# Side-chain swaps in a minibinder against a winged helix-turn-helix regulator

A binder for this winged helix-turn-helix transcriptional regulator from Chloroflexota had to cover a chemically mixed surface: a helix bearing small, polar and basic side chains, beside a wing of strands with valines and aromatic rings. Burying nonpolar surface is generally favorable, but each polar group stripped of water needs a new partner.

The structures and binding effects described here were computed predictions, and none was measured.

Target sequence: MTAESTHITDKPSASSPTTRQPDACCNLLPGLRLEEGEATRLANLFKALSHPVRLQIVDLLSRYGGQVCVCDIEQHFSLSQPTISHHLKILRQAGLLEAEQRGVWVYYHTRPEILAELHRLMADLAAGPAQRPEEVSA

Starting binder sequence: MKIEIAKAFFDDSEDPKSLRIDFPSGLVVKIDTEKNELSVKKGELGETLDVLAKEEDEDGDMYWLIKFYKDGSYIMNEIGEDAYEELAKKYQ

Co-folded model of the target and the binder:
């Protein structure tokens, strides 16, 4: 007579419904912190920054305290004005820049509150896990 | 002074290499945005030509005031929507 201690669990196959796993199969991870609308908006900010020229433009403008015309921006790049204007449009549409018309001409500046929002998001992501609250020690 | 109202088109939305400007007269001008060079694709460019250009696209509109010269050089400046609408109304 062999006696063998085996730990056997009654359950469906653990990997069966990977496309339809219920919440109980996923070990109770915390819910999504970013709701869909905010995730979409923040993703669009990163998409706008995901070009080297656009990143350089934002970097350049963030160091000025004032508003900058396209010709001043252009002189820092070996790019045509239509190309610079195109990148400025993308950054403005994403909300990273504001444009102001003075007379006929357009001037740009960064929106520091939007940049601060990205900073807070990145700081939150880098801070490490904010796990489920530990049980109060008995 | 006469300003021509024209439509402008980038060849690509992500990484444009040219801007084409189409005039109601049938004149077509292209700016190579990498080489910063102008070429006339159709029609003839006069001594100078003042242009009010609008680029429409899914990411929003852009507006320019441009002066073309017969030697193929140009001056181009982005303008605001309000300035574009005032000039377009005045010169249409």
């Amino acid at each position: 007579m062999t006696a063998e201690s085996t730990h056997i669990t009654d359950k469906p196959s653990a990997s069966s419904p990977t496309t339809r796993q219920p919440d109980a199969c996923c070990n109770l991870l915390p819910g999504l912190r970013l709701e869909e609308g905010e995730a979409t908006r923040l993703a669009n900010l990163f998409k706008a920054l995901s070009h080297p020229v656009r990143l350089q433009i934002v970097d350049l403008l963030s160091r000025y305290g004032g508003q900058v015309c396209v010709c001043d921006i252009e002189q820092h790049f070996s790019l045509s004005q239509p190309t610079i204007s195109h990148h400025l449009k993308i950054l403005r549409q994403a909300g990273l820049l504001e444009a102001e018309q003075r007379g006929v001409w357009v001037y740009y500046h960064t929106r520091p509150e939007i940049l601060a929002e990205l900073h807070r998001l990145m700081a939150d992501l880098a801070a490490g896990p904010a796990q489920r609250p530990e049980e109060v020690s008995a | 002074m006469k300003i021509e109202i024209a439509k402008a088109f980038f060849d690509d939305s992500e990484d444009p290499k040219s801007l084409r400007i189409d005039f109601p007269s049938g004149l077509v001008v292209k700016i190579d945005t990498e080489k910063n060079e102008l070429s006339v694709k159709k029609g003839e460019l006069g001594e100078t030509l003042d242009v009010l250009a609008k680029e429409e696209d899914e990411d929003g509109d852009m507006y320019w005031l441009i002066k073309f010269y017969k030697d193929g050089s140009y001056i181009m400046n982005e303008i605001g929507e309000d300035a574009y609408e005032e000039l377009a109304k005045k010169y249409q």

The 92-residue binder laid its strands and loops over the target's helix, from Gln81 to Gln93, and reached the wing at Val104, Trp105 and Tyr108. Each design was made from, and compared with, the best one so far, called the reference.

## M62L

Swapping the binder's Met62 for leucine was predicted to boost binding greatly. Both side chains, on strand 6, lay against the target's Ser85 and Lys89. Nearby, binder Trp64 gained a hydrogen bond to target Gln81 and contact with Pro82, while binder Met76 lost a backbone hydrogen bond to Gln81.

Leucine is branched and less flexible than methionine, so it may have filled the same space at a lower entropic cost. This design became the reference.

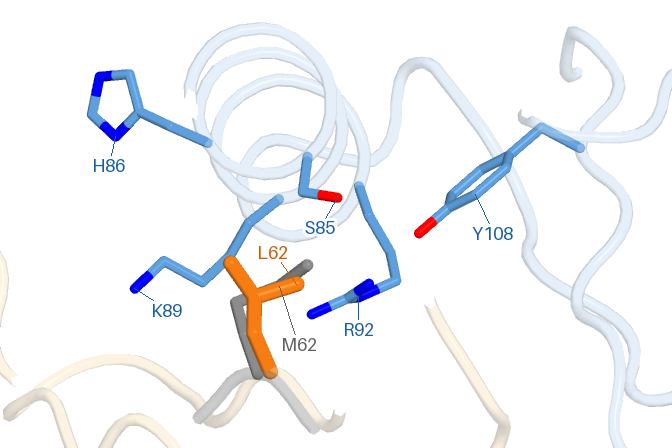
M62L near target Ser85 and Lys89, with the old side chain in gray, the new one in orange and target residues in blue. Throughout, dashed lines are the polar contacts of just the one model drawn; only those that persist from model to model count as bonds in the text.

## L62E

Glutamate at the same position was predicted to destabilize the complex severely. Leucine had rested on target Ser85 and Lys89, but this design could not be placed reliably on the target. Despite the nearby lysine, the position probably needed nonpolar packing and could not repay the cost of burying a carboxylate. Leu62 stayed.

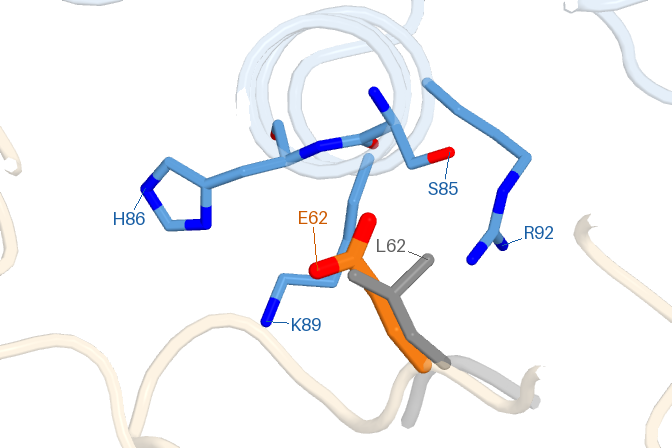
L62E beside the target's Ser85, His86, Lys89 and Arg92.

## T33Q/D59F/D61Y/D82I

Together, these four swaps were predicted to diminish binding sharply, and none was kept. In the reference, binder Thr33 met target Ser80 and Pro82, and binder Asp59 grazed Gln93. The binder's Asp61 and Asp82 made backbone hydrogen bonds with target Arg92 and Gln101, respectively.

No dependable bound arrangement emerged. Trading three acids for bulky, largely nonpolar groups may have suited this partly basic surface poorly, but no single swap could be blamed.

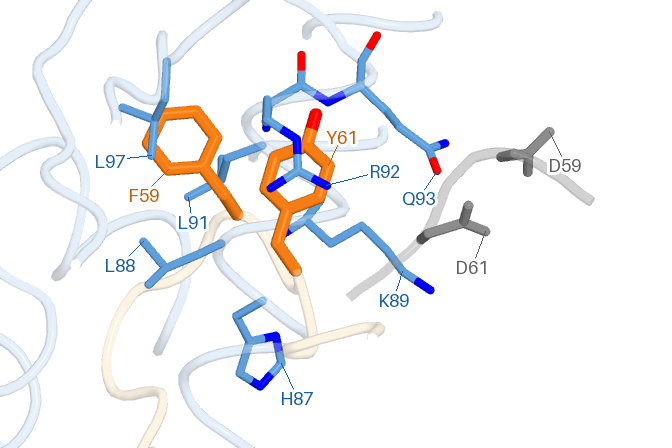
D59F and D61Y, overlaid on the reference pose, near target Lys89, Arg92 and Gln93.

## E78A

Trimming the binder's Glu78 to alanine was predicted to diminish binding. From strand 7, glutamate had lain against target Val70 and Tyr108 and hydrogen-bonded to Ser85 and Tyr108, linking helix and wing. Alanine reached only Val70. Binder Trp64 also lost its hydrogen bond to target Ser85, and binder Asn36 its contact with Ser80. A methyl group apparently could not replace that polar link, so Glu78 remained.

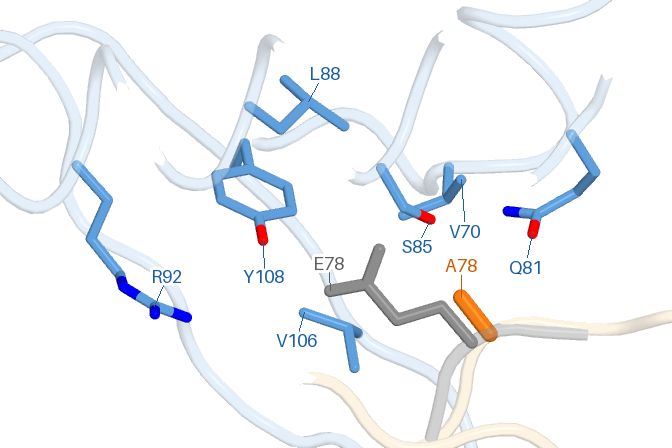
E78A among target Val70, Ser85 and Tyr108.

## E55R

Reversing the charge at binder position 55 was predicted to destabilize the complex greatly. Glu55, on strand 5, had formed a salt bridge with target Lys89. With arginine, the binder's placement was too uncertain to read contacts from, but the likely cause was attraction turning into repulsion. The reference was unchanged.

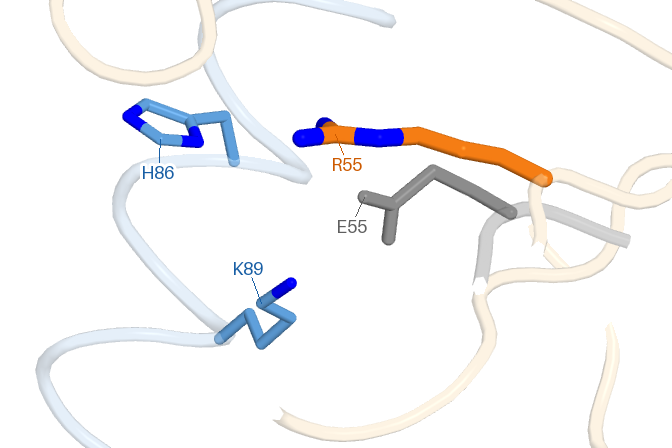
E55R with the target's His86 and Lys89.

## D59S/W64Q/I79M/D82T

This combination was predicted to diminish binding steeply and was dropped. Binder Trp64 had covered target Pro82 and Ser85, with hydrogen bonds to Gln81 and Ser85, while binder Ile79 had leaned on the wing's Val104 and Trp105. The two aspartates had sat by target Gln93 and Gln101.

The design gave no trustworthy pose. Losing the large ring from strand 6 was a plausible cause, though inseparable from the other swaps.

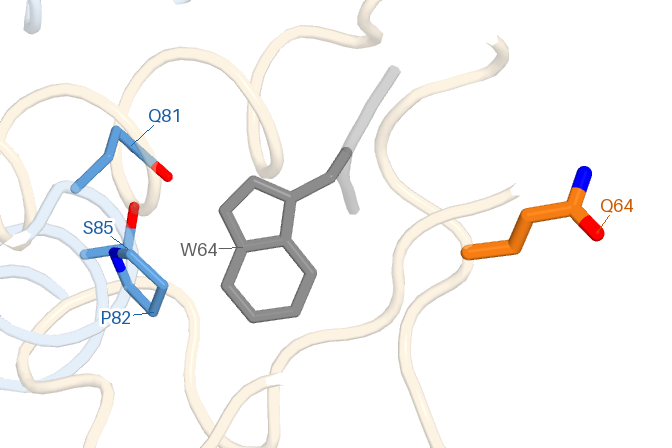
W64Q, superimposed on the reference pose, with target Gln81, Pro82 and Ser85.

## N36Q/G60E/W64M/M76L

These swaps were predicted to destabilize the complex markedly. Besides Trp64, they replaced the binder's Asn36, which touched target Ser80; Gly60, which skimmed target Lys89 and Gln93; and Met76, which lay on target Gln81 and Pro82.

The new contacts could not be modelled with confidence. Methionine lacks a flat aromatic face, and the loop may have needed glycine's flexibility, but neither idea was tested alone. The reference stood.

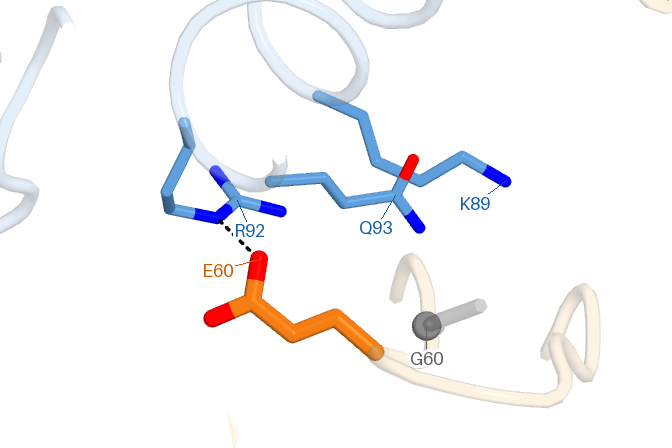
G60E near target Lys89, Arg92 and Gln93.

## F10V

Valine in place of the binder's Phe10 was predicted to diminish binding. The ring, on strand 1, had spanned target Pro82 and His86, whereas valine touched only His86. Among other shifts, binder Glu55 gave up its salt bridge with target Lys89 and engaged His86, and binder Trp64 lost its hydrogen bond to Gln81. The smaller side chain seemed to let the interface settle less favorably, and Phe10 was retained.

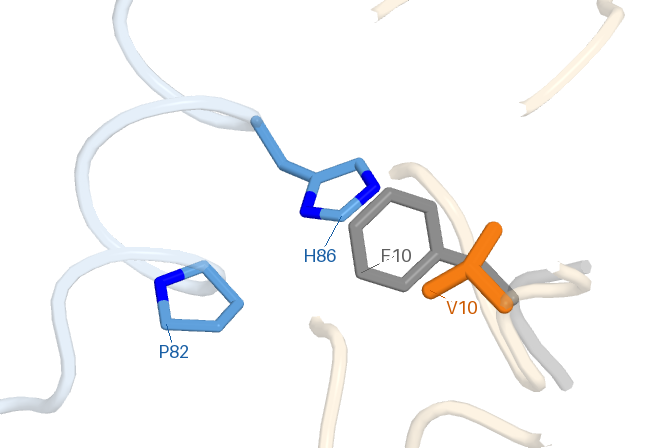
F10V against the target's Pro82 and His86.

## F10E/D59L/L62Q/I79M

Combining these four swaps was predicted to destabilize the complex substantially, so none went forward. No convincing bound structure resulted. Polar groups had replaced binder Phe10, over target Pro82 and His86, and binder Leu62, over Ser85 and Lys89. That fitted the sensitivity of both positions to single swaps, although the loop changes at binder positions 59 and 79 could also have contributed.

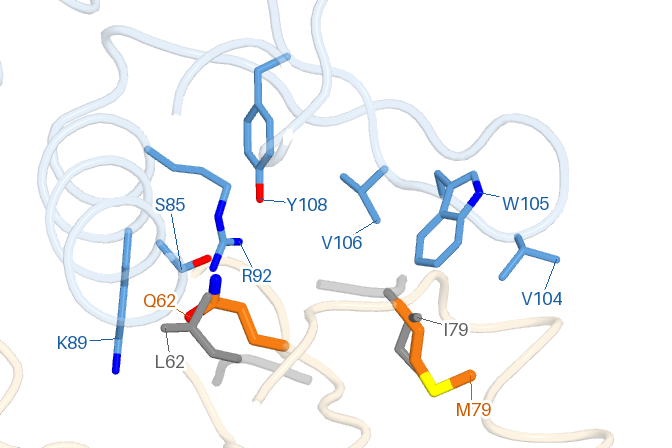
L62Q and I79M with target Ser85, Lys89, Val104 and Trp105.

## D82K

Changing Asp82 to lysine in the binder's first helix was predicted to leave binding about the same. Either residue made a backbone hydrogen bond with target Gln101, which suggested that side-chain charge mattered little here. The reference kept Asp82.

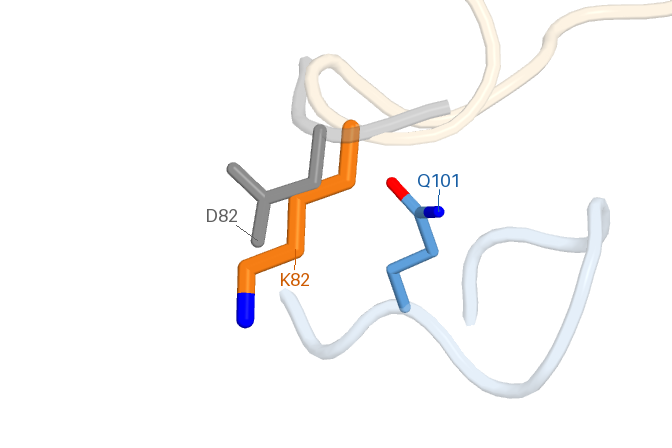
D82K next to the target's Gln101.

## T33L

Leucine at binder loop position 33 was predicted to stabilize the complex. Threonine had touched target Pro82 and made a backbone hydrogen bond with Ser80; leucine kept only the Pro82 contact. Binder Asn36 also left target Ser80, and binder Trp64 lost its hydrogen bond to Ser85.

Those losses did not explain the gain, though leucine may have buried the nonpolar proline ring more effectively. M62L/T33L became the reference.

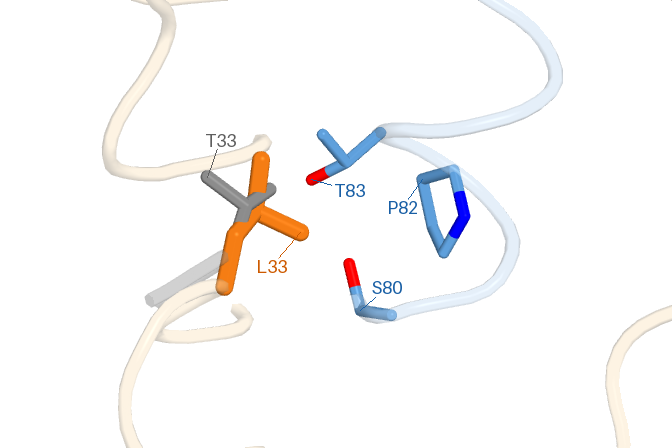
T33L beside target Ser80, Pro82 and Thr83.

## E78Q

Predicted binding hardly moved when the binder's Glu78 became glutamine. The amide preserved the hydrogen bonds to target Ser85 and Tyr108 and the contact with Val70. Contact with target Val106 disappeared, as did binder Asp61's backbone hydrogen bond with Arg92. Set beside the alanine result, this implied that reach and hydrogen bonding counted for more than charge. The swap was not adopted here.

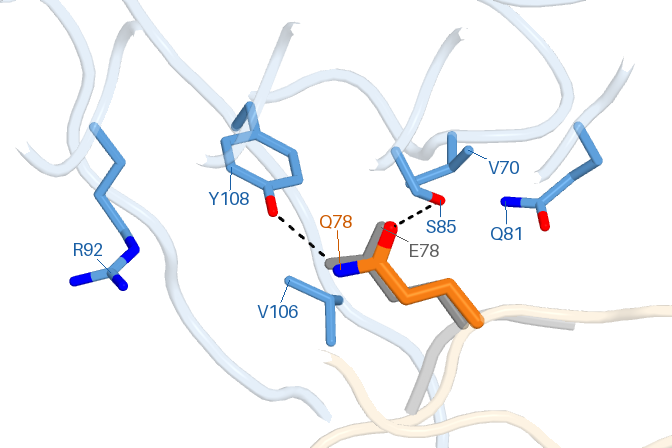
E78Q with target Val70, Ser85, Val106 and Tyr108.

## D61A

Alanine at binder position 61 was predicted to leave the complex about as stable as before. Asp61, on strand 6, had made a backbone hydrogen bond with target Arg92, while alanine only brushed Lys89. That bond therefore appeared dispensable. The reference did not change.

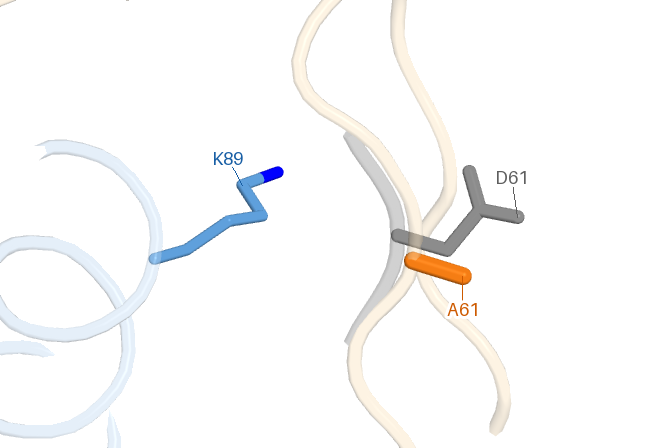
D61A near the target's Lys89.

## M76S

Swapping the binder's Met76 for serine had little predicted effect on binding. On strand 7, contact with target Pro82 gave way to a hydrogen bond to Gln81. Binder Tyr74 came to rest on Pro82, and binder Asp15 gained a hydrogen bond to target His51. These gains may have offset the lost packing, and Met76 was kept.

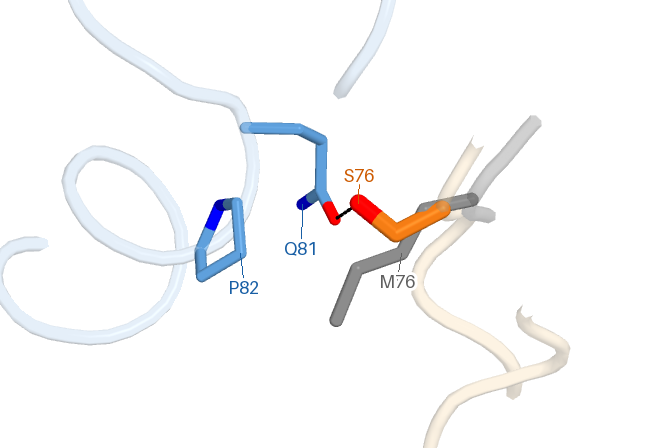
M76S alongside target Gln81 and Pro82.

## E78Y

Tyrosine at binder position 78 was predicted to diminish binding greatly. It touched target Val70, Gln81, Ser85 and Val106, but made neither of glutamate's hydrogen bonds to Ser85 and Tyr108. Binder Trp64 lost contact with Ser85, and binder Asp61 its bond with Arg92. The ring probably crowded the site while leaving the target's hydroxyls without their partner. The swap was discarded.

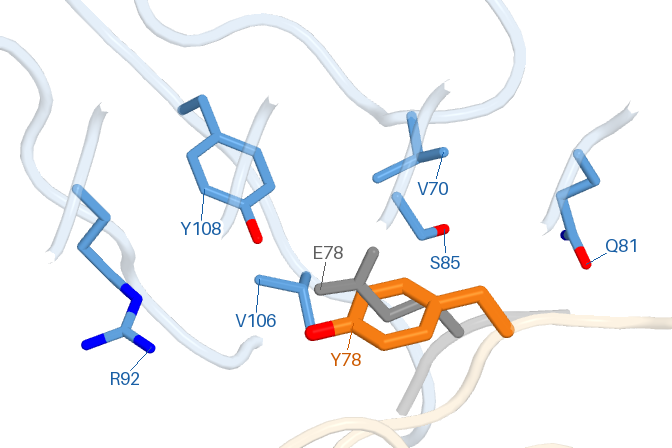
E78Y among target Val70, Gln81, Ser85, Val106 and Tyr108.

## K41I/D61A/W64F/E78Q

As a group, these swaps were predicted to boost binding, and the design became the reference. Binder Phe64 covered target Pro82 and Ser85 as tryptophan had, without the hydrogen bond to Gln81. Binder Gln78 kept the bonds to target Ser85 and Tyr108 and added a backbone hydrogen bond with Gln81. Binder Ala61 gave up the bond with Arg92, and position 41, on strand 4, had no persistent target contact before or after.

Elsewhere, binder Asp15 bonded to target His51, binder Asp59 settled against Lys89 and Gln93, and binder Leu19 left Pro82. Because D61A and E78Q had each been neutral alone, W64F, K41I or a joint effect may have supplied the gain, but no design separated them.

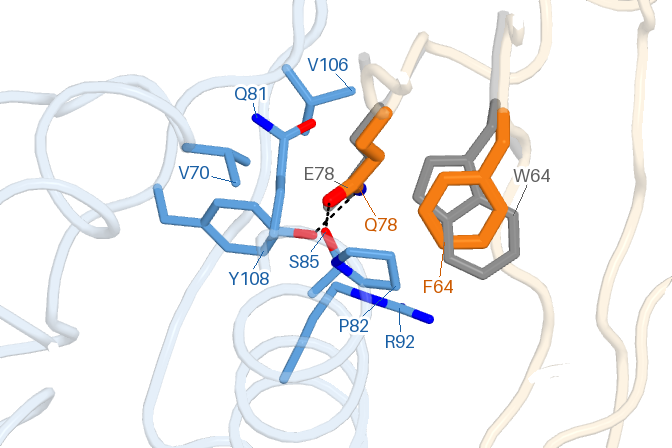
E78Q and W64F with target Gln81, Pro82, Ser85 and Tyr108.

## The best design: T33L/K41I/D61A/M62L/W64F/E78Q

These six swaps gave the best design of the series. They were predicted to stabilize the complex greatly relative to the start, and the interface was modelled with confidence.

Final binder sequence: MKIEIAKAFFDDSEDPKSLRIDFPSGLVVKIDLEKNELSVIKGELGETLDVLAKEEDEDGALYFLIKFYKDGSYIMNQIGEDAYEELAKKYQ

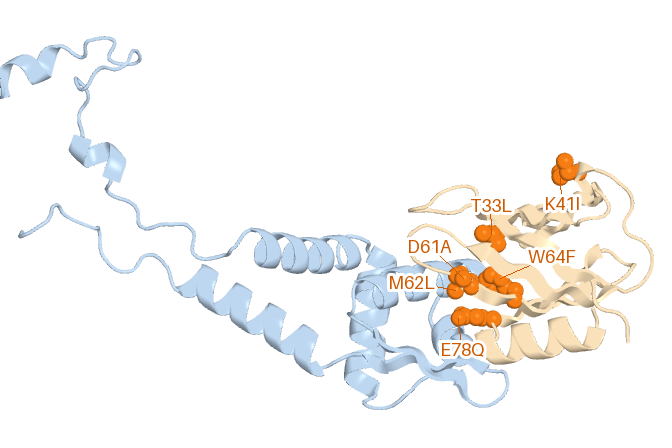
The whole final complex, with the target in pale blue, the binder in pale orange and side chains that differ from the start as orange spheres.

## What this target wants from a binder

The predictions favored nonpolar cover along the target's helix. On the binder, that meant Phe10 over target Pro82 and His86, Leu33 on Pro82, and Leu62 against Ser85 and Lys89. An aromatic ring at binder position 64 also appeared useful, although that position changed only alongside others. Binder Ile79 covered the wing's Val104 and Trp105 but was never tested alone.

Two polar features accompanied that packing. Binder position 55 favored an acid facing target Lys89, which also paired with binder Asp57. Binder position 78 favored glutamate or glutamine, able to hydrogen-bond to both Ser85 and Tyr108 of the target. Binder positions 61, 76 and 82 tolerated the single swaps tried.

The changes to avoid in the binder, by these predictions, were a charge in place of Leu62, a basic residue at position 55, a smaller side chain at position 10, and either a very short side chain or a bulky ring at position 78.